# Side-chain swaps in a minibinder against a DUF2288 protein

The target is a DUF2288 domain-containing protein from Burkholderiaceae.

Target sequence: MRSSPDRASRGVTIVYSIGRNDLSTIMTMEDANPSQLYAKLLGETAKIDWQDLERFFAQGKLLSVARDLDLVSVAEAIANDNSVVVTQWLSSGLVERMPAETAADYAARKPELWAVVVSPWVCVQERA

Starting binder sequence: QSRLRIYYAMFKAAAKDYGYDEKALKKYAKDLAEDMSPEEREILLKAYKKVMKELKKELEEASQ

Predicted complex (target, then binder):
């Protein structure tokens, strides 16, 4: 569990994540405010069925986001033209044009998928 | 600038995935541009042209 990010805008109380018989790291609350863009993208993030994504896969518009990343943070970085972090993700494969193998797997298994649009791409993540 | 770098990185990845097929890459660029403003299309086109120029150069060097 990572600490809270750097100083962010005010407005959102971090929910303490304490599990049964499990002590999560107590996170500092001082800088846990999401940006206005983050909040907008979070509100635009939706659960979606594969059949509604299929045409975007055919056009190469789907970006697969690794389960260890925050989907909305990825969308925000792209929307902010943060080429440094986006290029790092592309190089490591944590974000990538959705492979055909992944698309076939989603078509067969129909797992729970979440998506957010950052034109021209649609960022997609399977719920872990 | 920074957006150009993102588009460039995406086209380089796509070119590899398409086996360096120029027609496939051109179609990809057209599909991405479909919903873009003229300003965004200009940036996309610059990235696309840069990647295509690099691929042609690499193919010429590989044939030597």
């Amino acid at each position: 569990m990572r600490s809270s990010p750097d100083r962010a805008s005010r407005g959102v109380t971090i929910v303490y994540s304490i599990g049964r018989n499990d002590l999560s790291t107590i996170m500092t609350m001082e800088d846990a405010n999401p940006s206005q863009l983050y909040a907008k993208l979070l509100g635009e993030t939706a659960k979606i069925d594969w059949q509604d994504l299929e045409r975007f896969f055919a056009q190469g518009k789907l970006l697969s986001v690794a389960r260890d990343l925050d989907l909305v943070s990825v969308a925000e970085a792209i929307a902010n033209d943060n080429s440094v972090v986006v290029t790092q993700w592309l190089s490591s494969g944590l974000v990538e044009r959705m492979p055909a193998e992944t698309a076939a797997d989603y078509a067969a298994r129909k797992p729970e998928l979440w998506a957010v649009v950052v034109s021209p791409w649609v960022c997609v993540q399977e719920r872990a | 600038q920074s957006r150009l770098r993102i588009y460039y990185a995406m086209f380089k990845a796509a070119a590899k995935d398409y086996g360096y097929d120029e027609k496939a890459l051109k179609k990809y660029a057209k599909d991405l541009a479909e919903d873009m403003s003229p300003e965004e299309r200009e940036i996309l086109l610059k990235a696309y042209k840069k990647v295509m120029k690099e691929l042609k150069k690499e193919l010429e060097e590989a044939s030597q």

All structures and binding outcomes here come from a computational model's assessment of the interface, and none is measured.

## 1. D17L

D17L scores far below the starting design. Asp17, in the binder's first helix, forms a salt bridge with Arg97 on a target strand. Leucine has no charge to pair with the arginine, and the variant cannot be placed reliably on the target. Disrupting this pairing is the likely cause, and the starting design remains the incumbent.

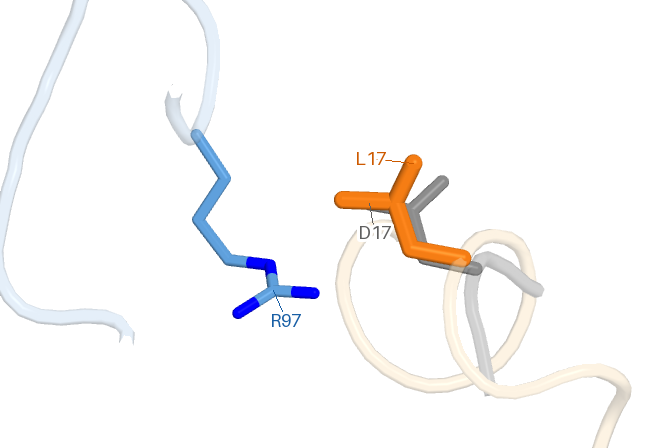
D17L laid onto the earlier design's pose beside target Arg97, with the old side chain in gray, the new one in orange and the target residue in blue. Only one of the repeated predictions is pictured each time, with dashes for its possible hydrogen bonds; the text goes by what most predictions agree on, which may be fewer bonds.

## 2. I6L

I6L is predicted to bind much more weakly than the incumbent. Binder Ile6, also in the first helix, nestles among target Asp81, Ser83, Val86 and Trp121. With leucine there, the model finds no dependable binding arrangement. The two side chains are alike in size and hydrophobicity, which suggests that the site needs the shape of isoleucine, branched close to the backbone.

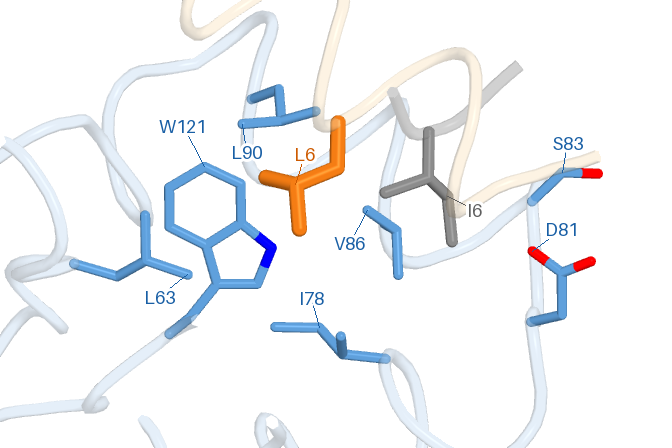
I6L among target Leu63, Ile78, Asp81, Ser83, Val86, Leu90 and Trp121.

## 3. R5G

R5G gives a large predicted gain and becomes the incumbent. Arg5, early in the binder's first helix, rests against target Ser83. Glycine gives up that contact, and the backbones of binder Gly5 and Ile6 now hydrogen-bond to target Asp81, while binder Arg3 loses its salt bridge to the same residue. Removing the long side chain may let the start of the helix settle more comfortably against this target loop.

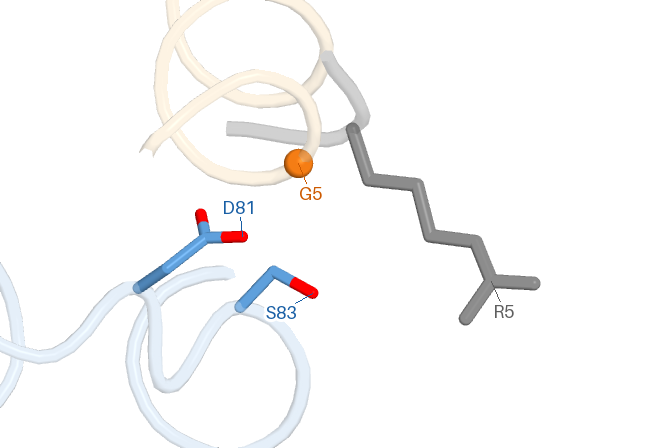
R5G next to target Asp81 and Ser83.

## 4. D17L

D17L, now made in the design carrying Gly5, produces a large predicted loss. The incumbent still has the salt bridge from binder Asp17 to target Arg97, and leucine again leaves the binder's placement uncertain. The gain at the start of the helix apparently does not make this aspartate dispensable.

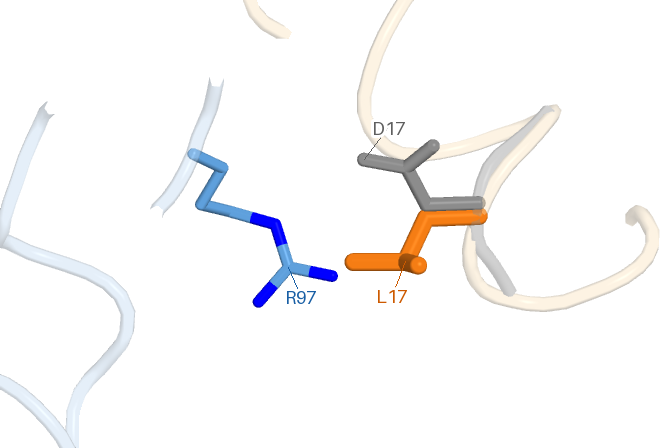
D17L superimposed on the earlier design's pose, with target Arg97.

## 5. R3I

The R3I variant scores far below the incumbent. In the Gly5 design, Arg3 of the binder's first helix touches target Ala79 and hydrogen-bonds to the backbone of target Ser119. The isoleucine variant yields no trustworthy model of the complex. A short, nonpolar side chain has neither arginine's reach nor its hydrogen-bond donors, and either lack could account for the result.

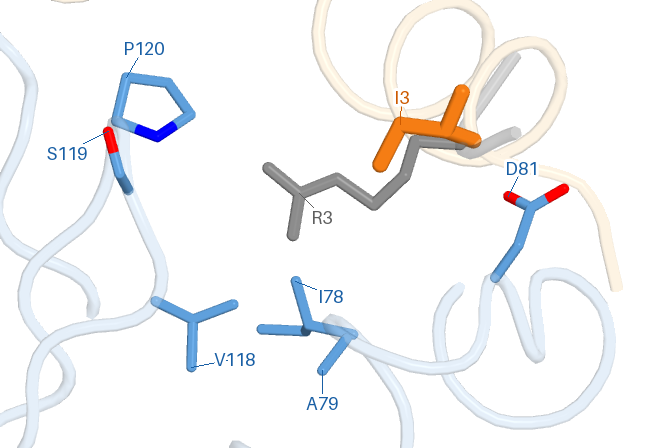
R3I laid onto the earlier design's pose, near target Ile78, Ala79, Asp81, Val118, Ser119 and Pro120.

## 6. M10Y

With M10Y, the binder is predicted to bind much more weakly. Met10 projects from the middle of the binder's first helix into a hydrophobic patch made of target Leu63, Leu90 and Trp121. The tyrosine variant has no well-defined position on the target, so its contacts are unknown. One plausible difficulty is the hydroxyl group, which lengthens the side chain and is costly to bury without a polar partner.

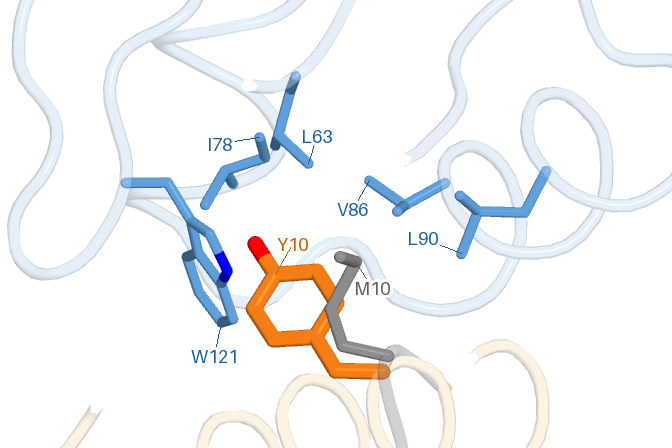
M10Y overlaid on the earlier design's pose, with target Leu63, Ile78, Val86, Leu90 and Trp121.

## 7. M36F

M36F scores below the incumbent. Met36 lies in the loop after the binder's second helix and leans on target Pro120, as does the phenylalanine that replaces it.

The contacts change instead at the binder's N-terminus. Gln1 gains contact with target Asn82 and hydrogen bonds to the backbones of target Ser83 and Val84. Binder Arg3 loses its bond to target Ser119, and binder Gly5 and Ile6 lose theirs to target Asp81. The rigid ring may shift how the binder sits, but this exchange of contacts does not clearly explain the loss.

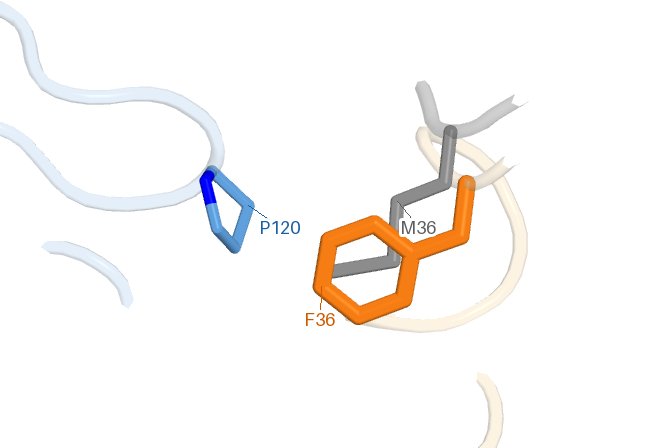
M36F beside target Pro120.

## 8. M36W

M36W brings a large predicted loss. Tryptophan keeps methionine's contact with target Pro120 and extends to target Ser119, while binder Tyr7 also comes to touch Pro120. These added contacts do not account for the outcome. Taken with M36F, the result suggests that this loop position suits a slim, flexible side chain and fares worse as the ring grows.

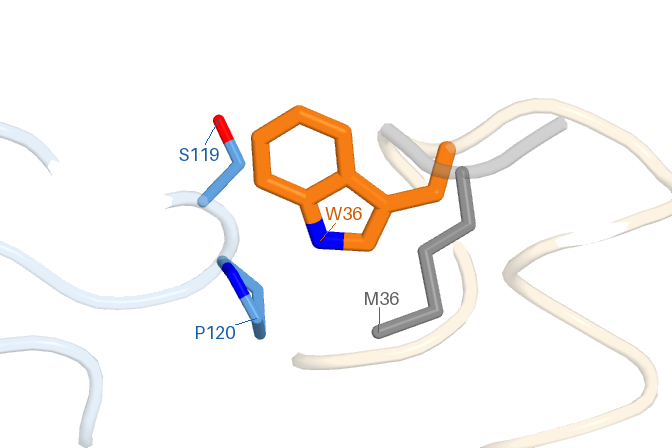
M36W with target Ser119 and Pro120.

## 9. M10W

M10W is predicted to bind far more weakly than the incumbent. Methionine fits against target Leu63, Leu90 and Trp121, whereas tryptophan at this binder position leaves the model unsure how the proteins meet. Its fused rings are probably too bulky for the space on the patch.

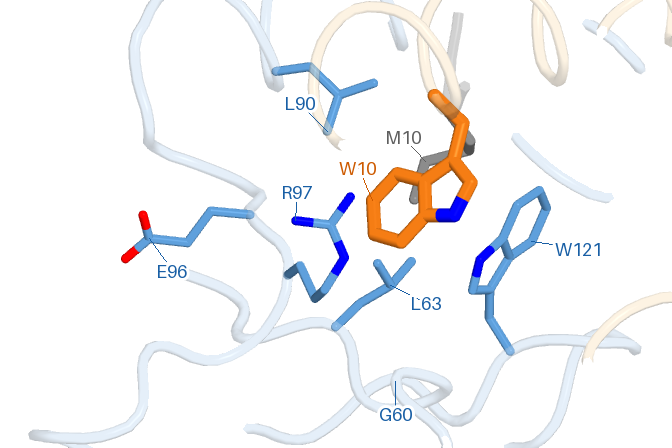
M10W among target Gly60, Leu63, Leu90, Glu96, Arg97 and Trp121.

## 10. M10I

M10I scores about level with the incumbent and is not carried forward. Isoleucine keeps the contact with target Trp121 but no longer reaches target Leu63 or Leu90. Elsewhere, binder Tyr7 gains a contact with target Pro120, which may offer some compensation. A compact nonpolar side chain thus appears to be tolerated at position 10, even when it covers less of the patch.

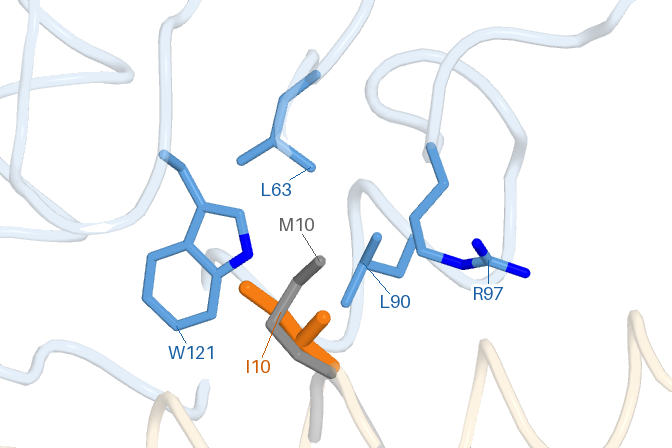
M10I with target Leu63, Leu90, Arg97 and Trp121.

## 11. I6N

I6N results in a large predicted loss. In the incumbent, binder Ile6 lies against target Ile78, Asp81, Ser83, Val86 and Trp121. Asparagine adds hydrogen bonds to target Asp81 and to the backbones of target Ala77, Ile78 and Ser83, but it loses the nonpolar contacts with Ile78 and Trp121. The new bonds probably fail to repay both the lost hydrophobic burial and the cost of stripping water from an amide.

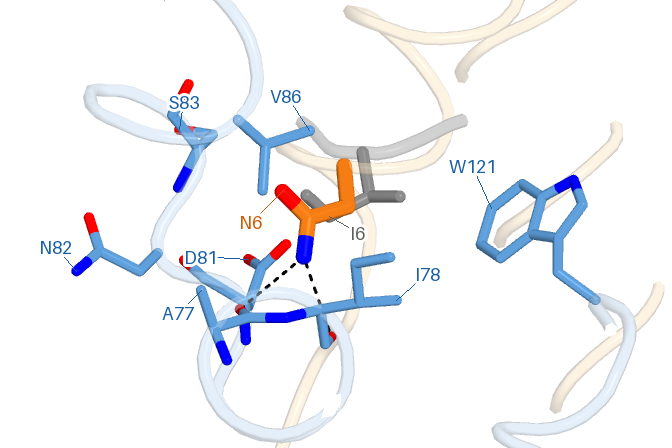
I6N surrounded by target Ala77, Ile78, Asp81, Asn82, Ser83, Val86 and Trp121.

## 12. R3Y

R3Y scores far below the incumbent. The swap removes the binder arginine that reaches target Ala79 and the backbone of target Ser119, and no reliable complex emerges. Tyrosine is large and can donate a hydrogen bond, yet like isoleucine it is a poor substitute. This points to arginine's positive charge or flexible reach as the useful property.

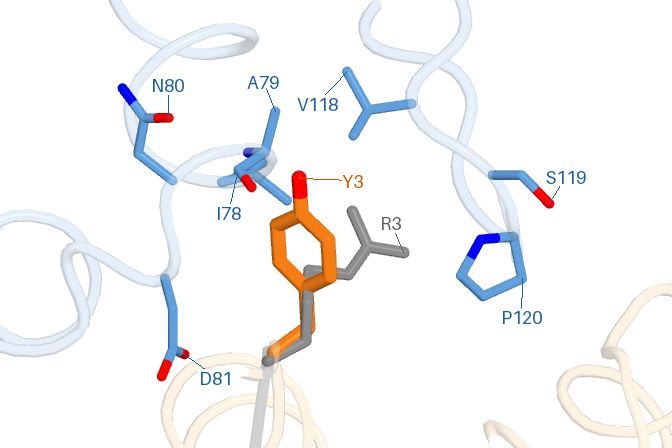
R3Y laid onto the earlier design's pose, near target residues including Ala79, Asp81 and Ser119.

## 13. M10F

M10F is predicted to bind more tightly, and the new incumbent carries R5G+M10F. Phenylalanine preserves methionine's contacts with target Leu63, Leu90 and Trp121 and also reaches target Val86. It seems to fill the patch more fully than methionine or isoleucine, without tyrosine's hydroxyl or tryptophan's bulk.

The binder's N-terminus rearranges as well. Gln1 meets target Asn82, Ser2 forms a backbone-to-backbone hydrogen bond with target Asp81, and Arg3 trades its bond to target Ser119 for a salt bridge with Asp81. Binder Gly5 and Ile6 lose their backbone bonds to Asp81, so those bonds appear not to be essential.

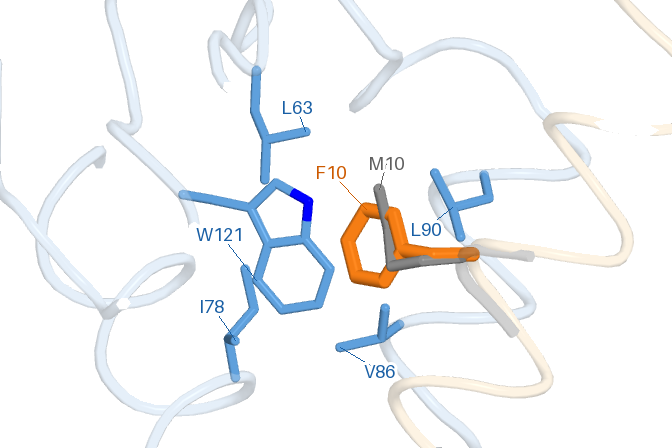
M10F among target Leu63, Ile78, Val86, Leu90 and Trp121.

## 14. D31N

D31N leaves predicted binding essentially unchanged, and the incumbent stays. Asp31, in the binder's second helix, lies against target Gln59. Asparagine keeps that contact and hydrogen-bonds to the Gln59 backbone, while its own backbone bonds to target Lys61. Binder Ala14 meanwhile loses touch with target Arg97. These changes may offset each other, and the negative charge at position 31 seems unnecessary.

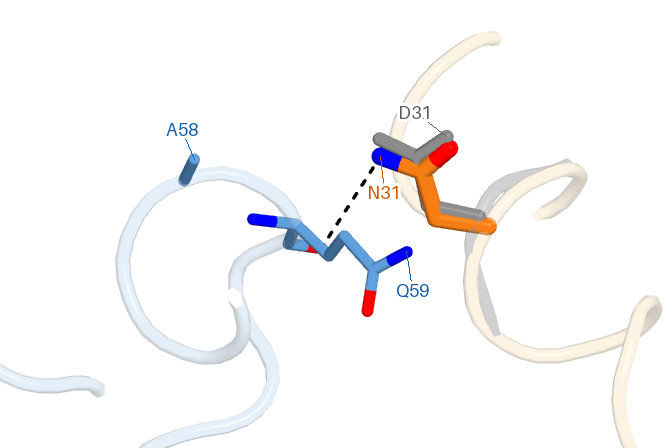
D31N beside target Ala58 and Gln59.

## 15. I6H

The I6H variant is predicted to bind much more weakly. Histidine puts a flat, polar ring where binder Ile6 meets target Ile78, Asp81, Ser83, Val86 and Trp121, and the model cannot settle on a bound arrangement. Together with the leucine and asparagine results, this suggests that the site selects for both nonpolar character and a particular shape.

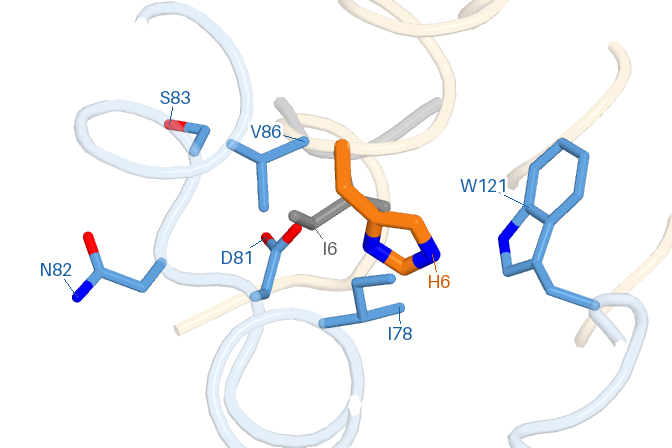
I6H with target Ile78, Asp81, Asn82, Ser83, Val86 and Trp121.

## 16. E34D

E34D scores about the same as the incumbent and is not adopted. Glu34, at the end of the binder's second helix, hydrogen-bonds to target Gln59, whereas the shorter aspartate makes no persistent contact with the target. The bond appears to contribute little, perhaps because water can satisfy both partners about as well.

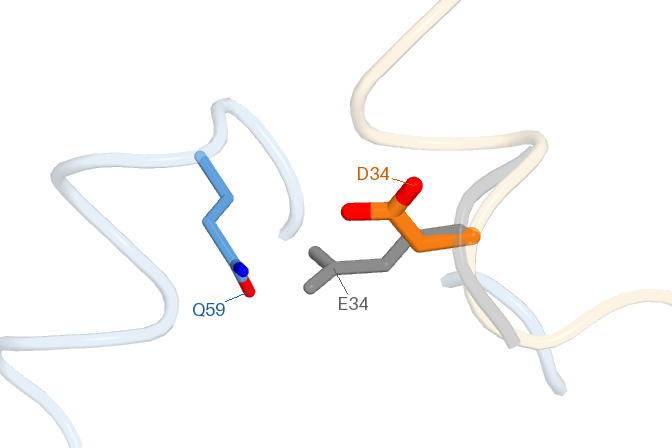
E34D near target Gln59.

## 17. D17E

D17E causes a large predicted loss. Binder Asp17 both lies closely against target Arg97 and forms a salt bridge with it, while glutamate retains only the salt bridge.

At the binder's N-terminus, Gln1 leaves target Asn82, Ser2 loses its backbone bond with target Asp81, and Arg3 moves its hydrogen bond from the backbone of target Ile78 to that of Ser119. The extra methylene group may displace the helix as it keeps the charges paired. With D17L, this suggests that position 17 needs both the charge and the short length of aspartate.

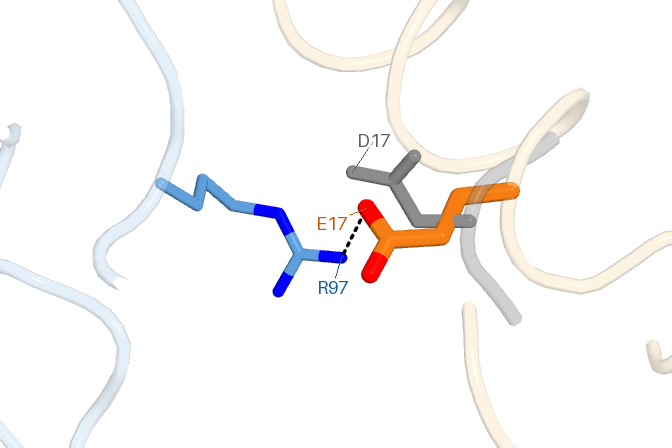
D17E beside target Arg97.

## The resulting design

The best design overall is R5G+M10F, from trial 13, and it is predicted to bind much more tightly than the starting design.

Final binder sequence: QSRLGIYYAFFKAAAKDYGYDEKALKKYAKDLAEDMSPEEREILLKAYKKVMKELKKELEEASQ

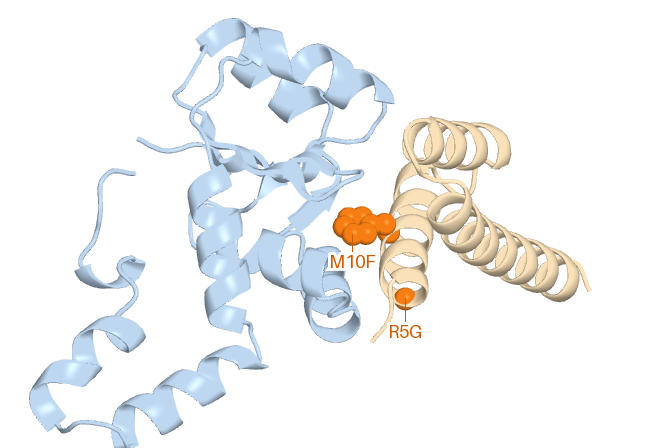
The whole final complex, with the target in pale blue, the binder in pale orange and the R5G+M10F positions as orange spheres.

## What this target wants from a binder

The predictions favor a helix that lays well-fitted nonpolar side chains on the surface formed by target Leu63, Ile78, Val86, Leu90 and Trp121. At binder position 6 they strongly prefer isoleucine to leucine, asparagine or histidine. At position 10 phenylalanine does best, methionine and isoleucine are tolerated, and tyrosine and tryptophan are best avoided.

Charged pairs flank this core. The predictions favor arginine at binder position 3, near target Asp81, and aspartate specifically at position 17, against target Arg97. Glycine is much preferred to arginine at binder position 5, though no other residue is tested there.

The binder's second helix is more forgiving where it faces target Gln59, accepting aspartate or asparagine at position 31 and either acidic residue at position 34. In the following loop, methionine at position 36 suits target Pro120 better than phenylalanine or tryptophan does. Overall, the predictions favor matching the shape and polarity of each site over simply adding contacts, since both I6N and M36W make new ones and still score far below the incumbent.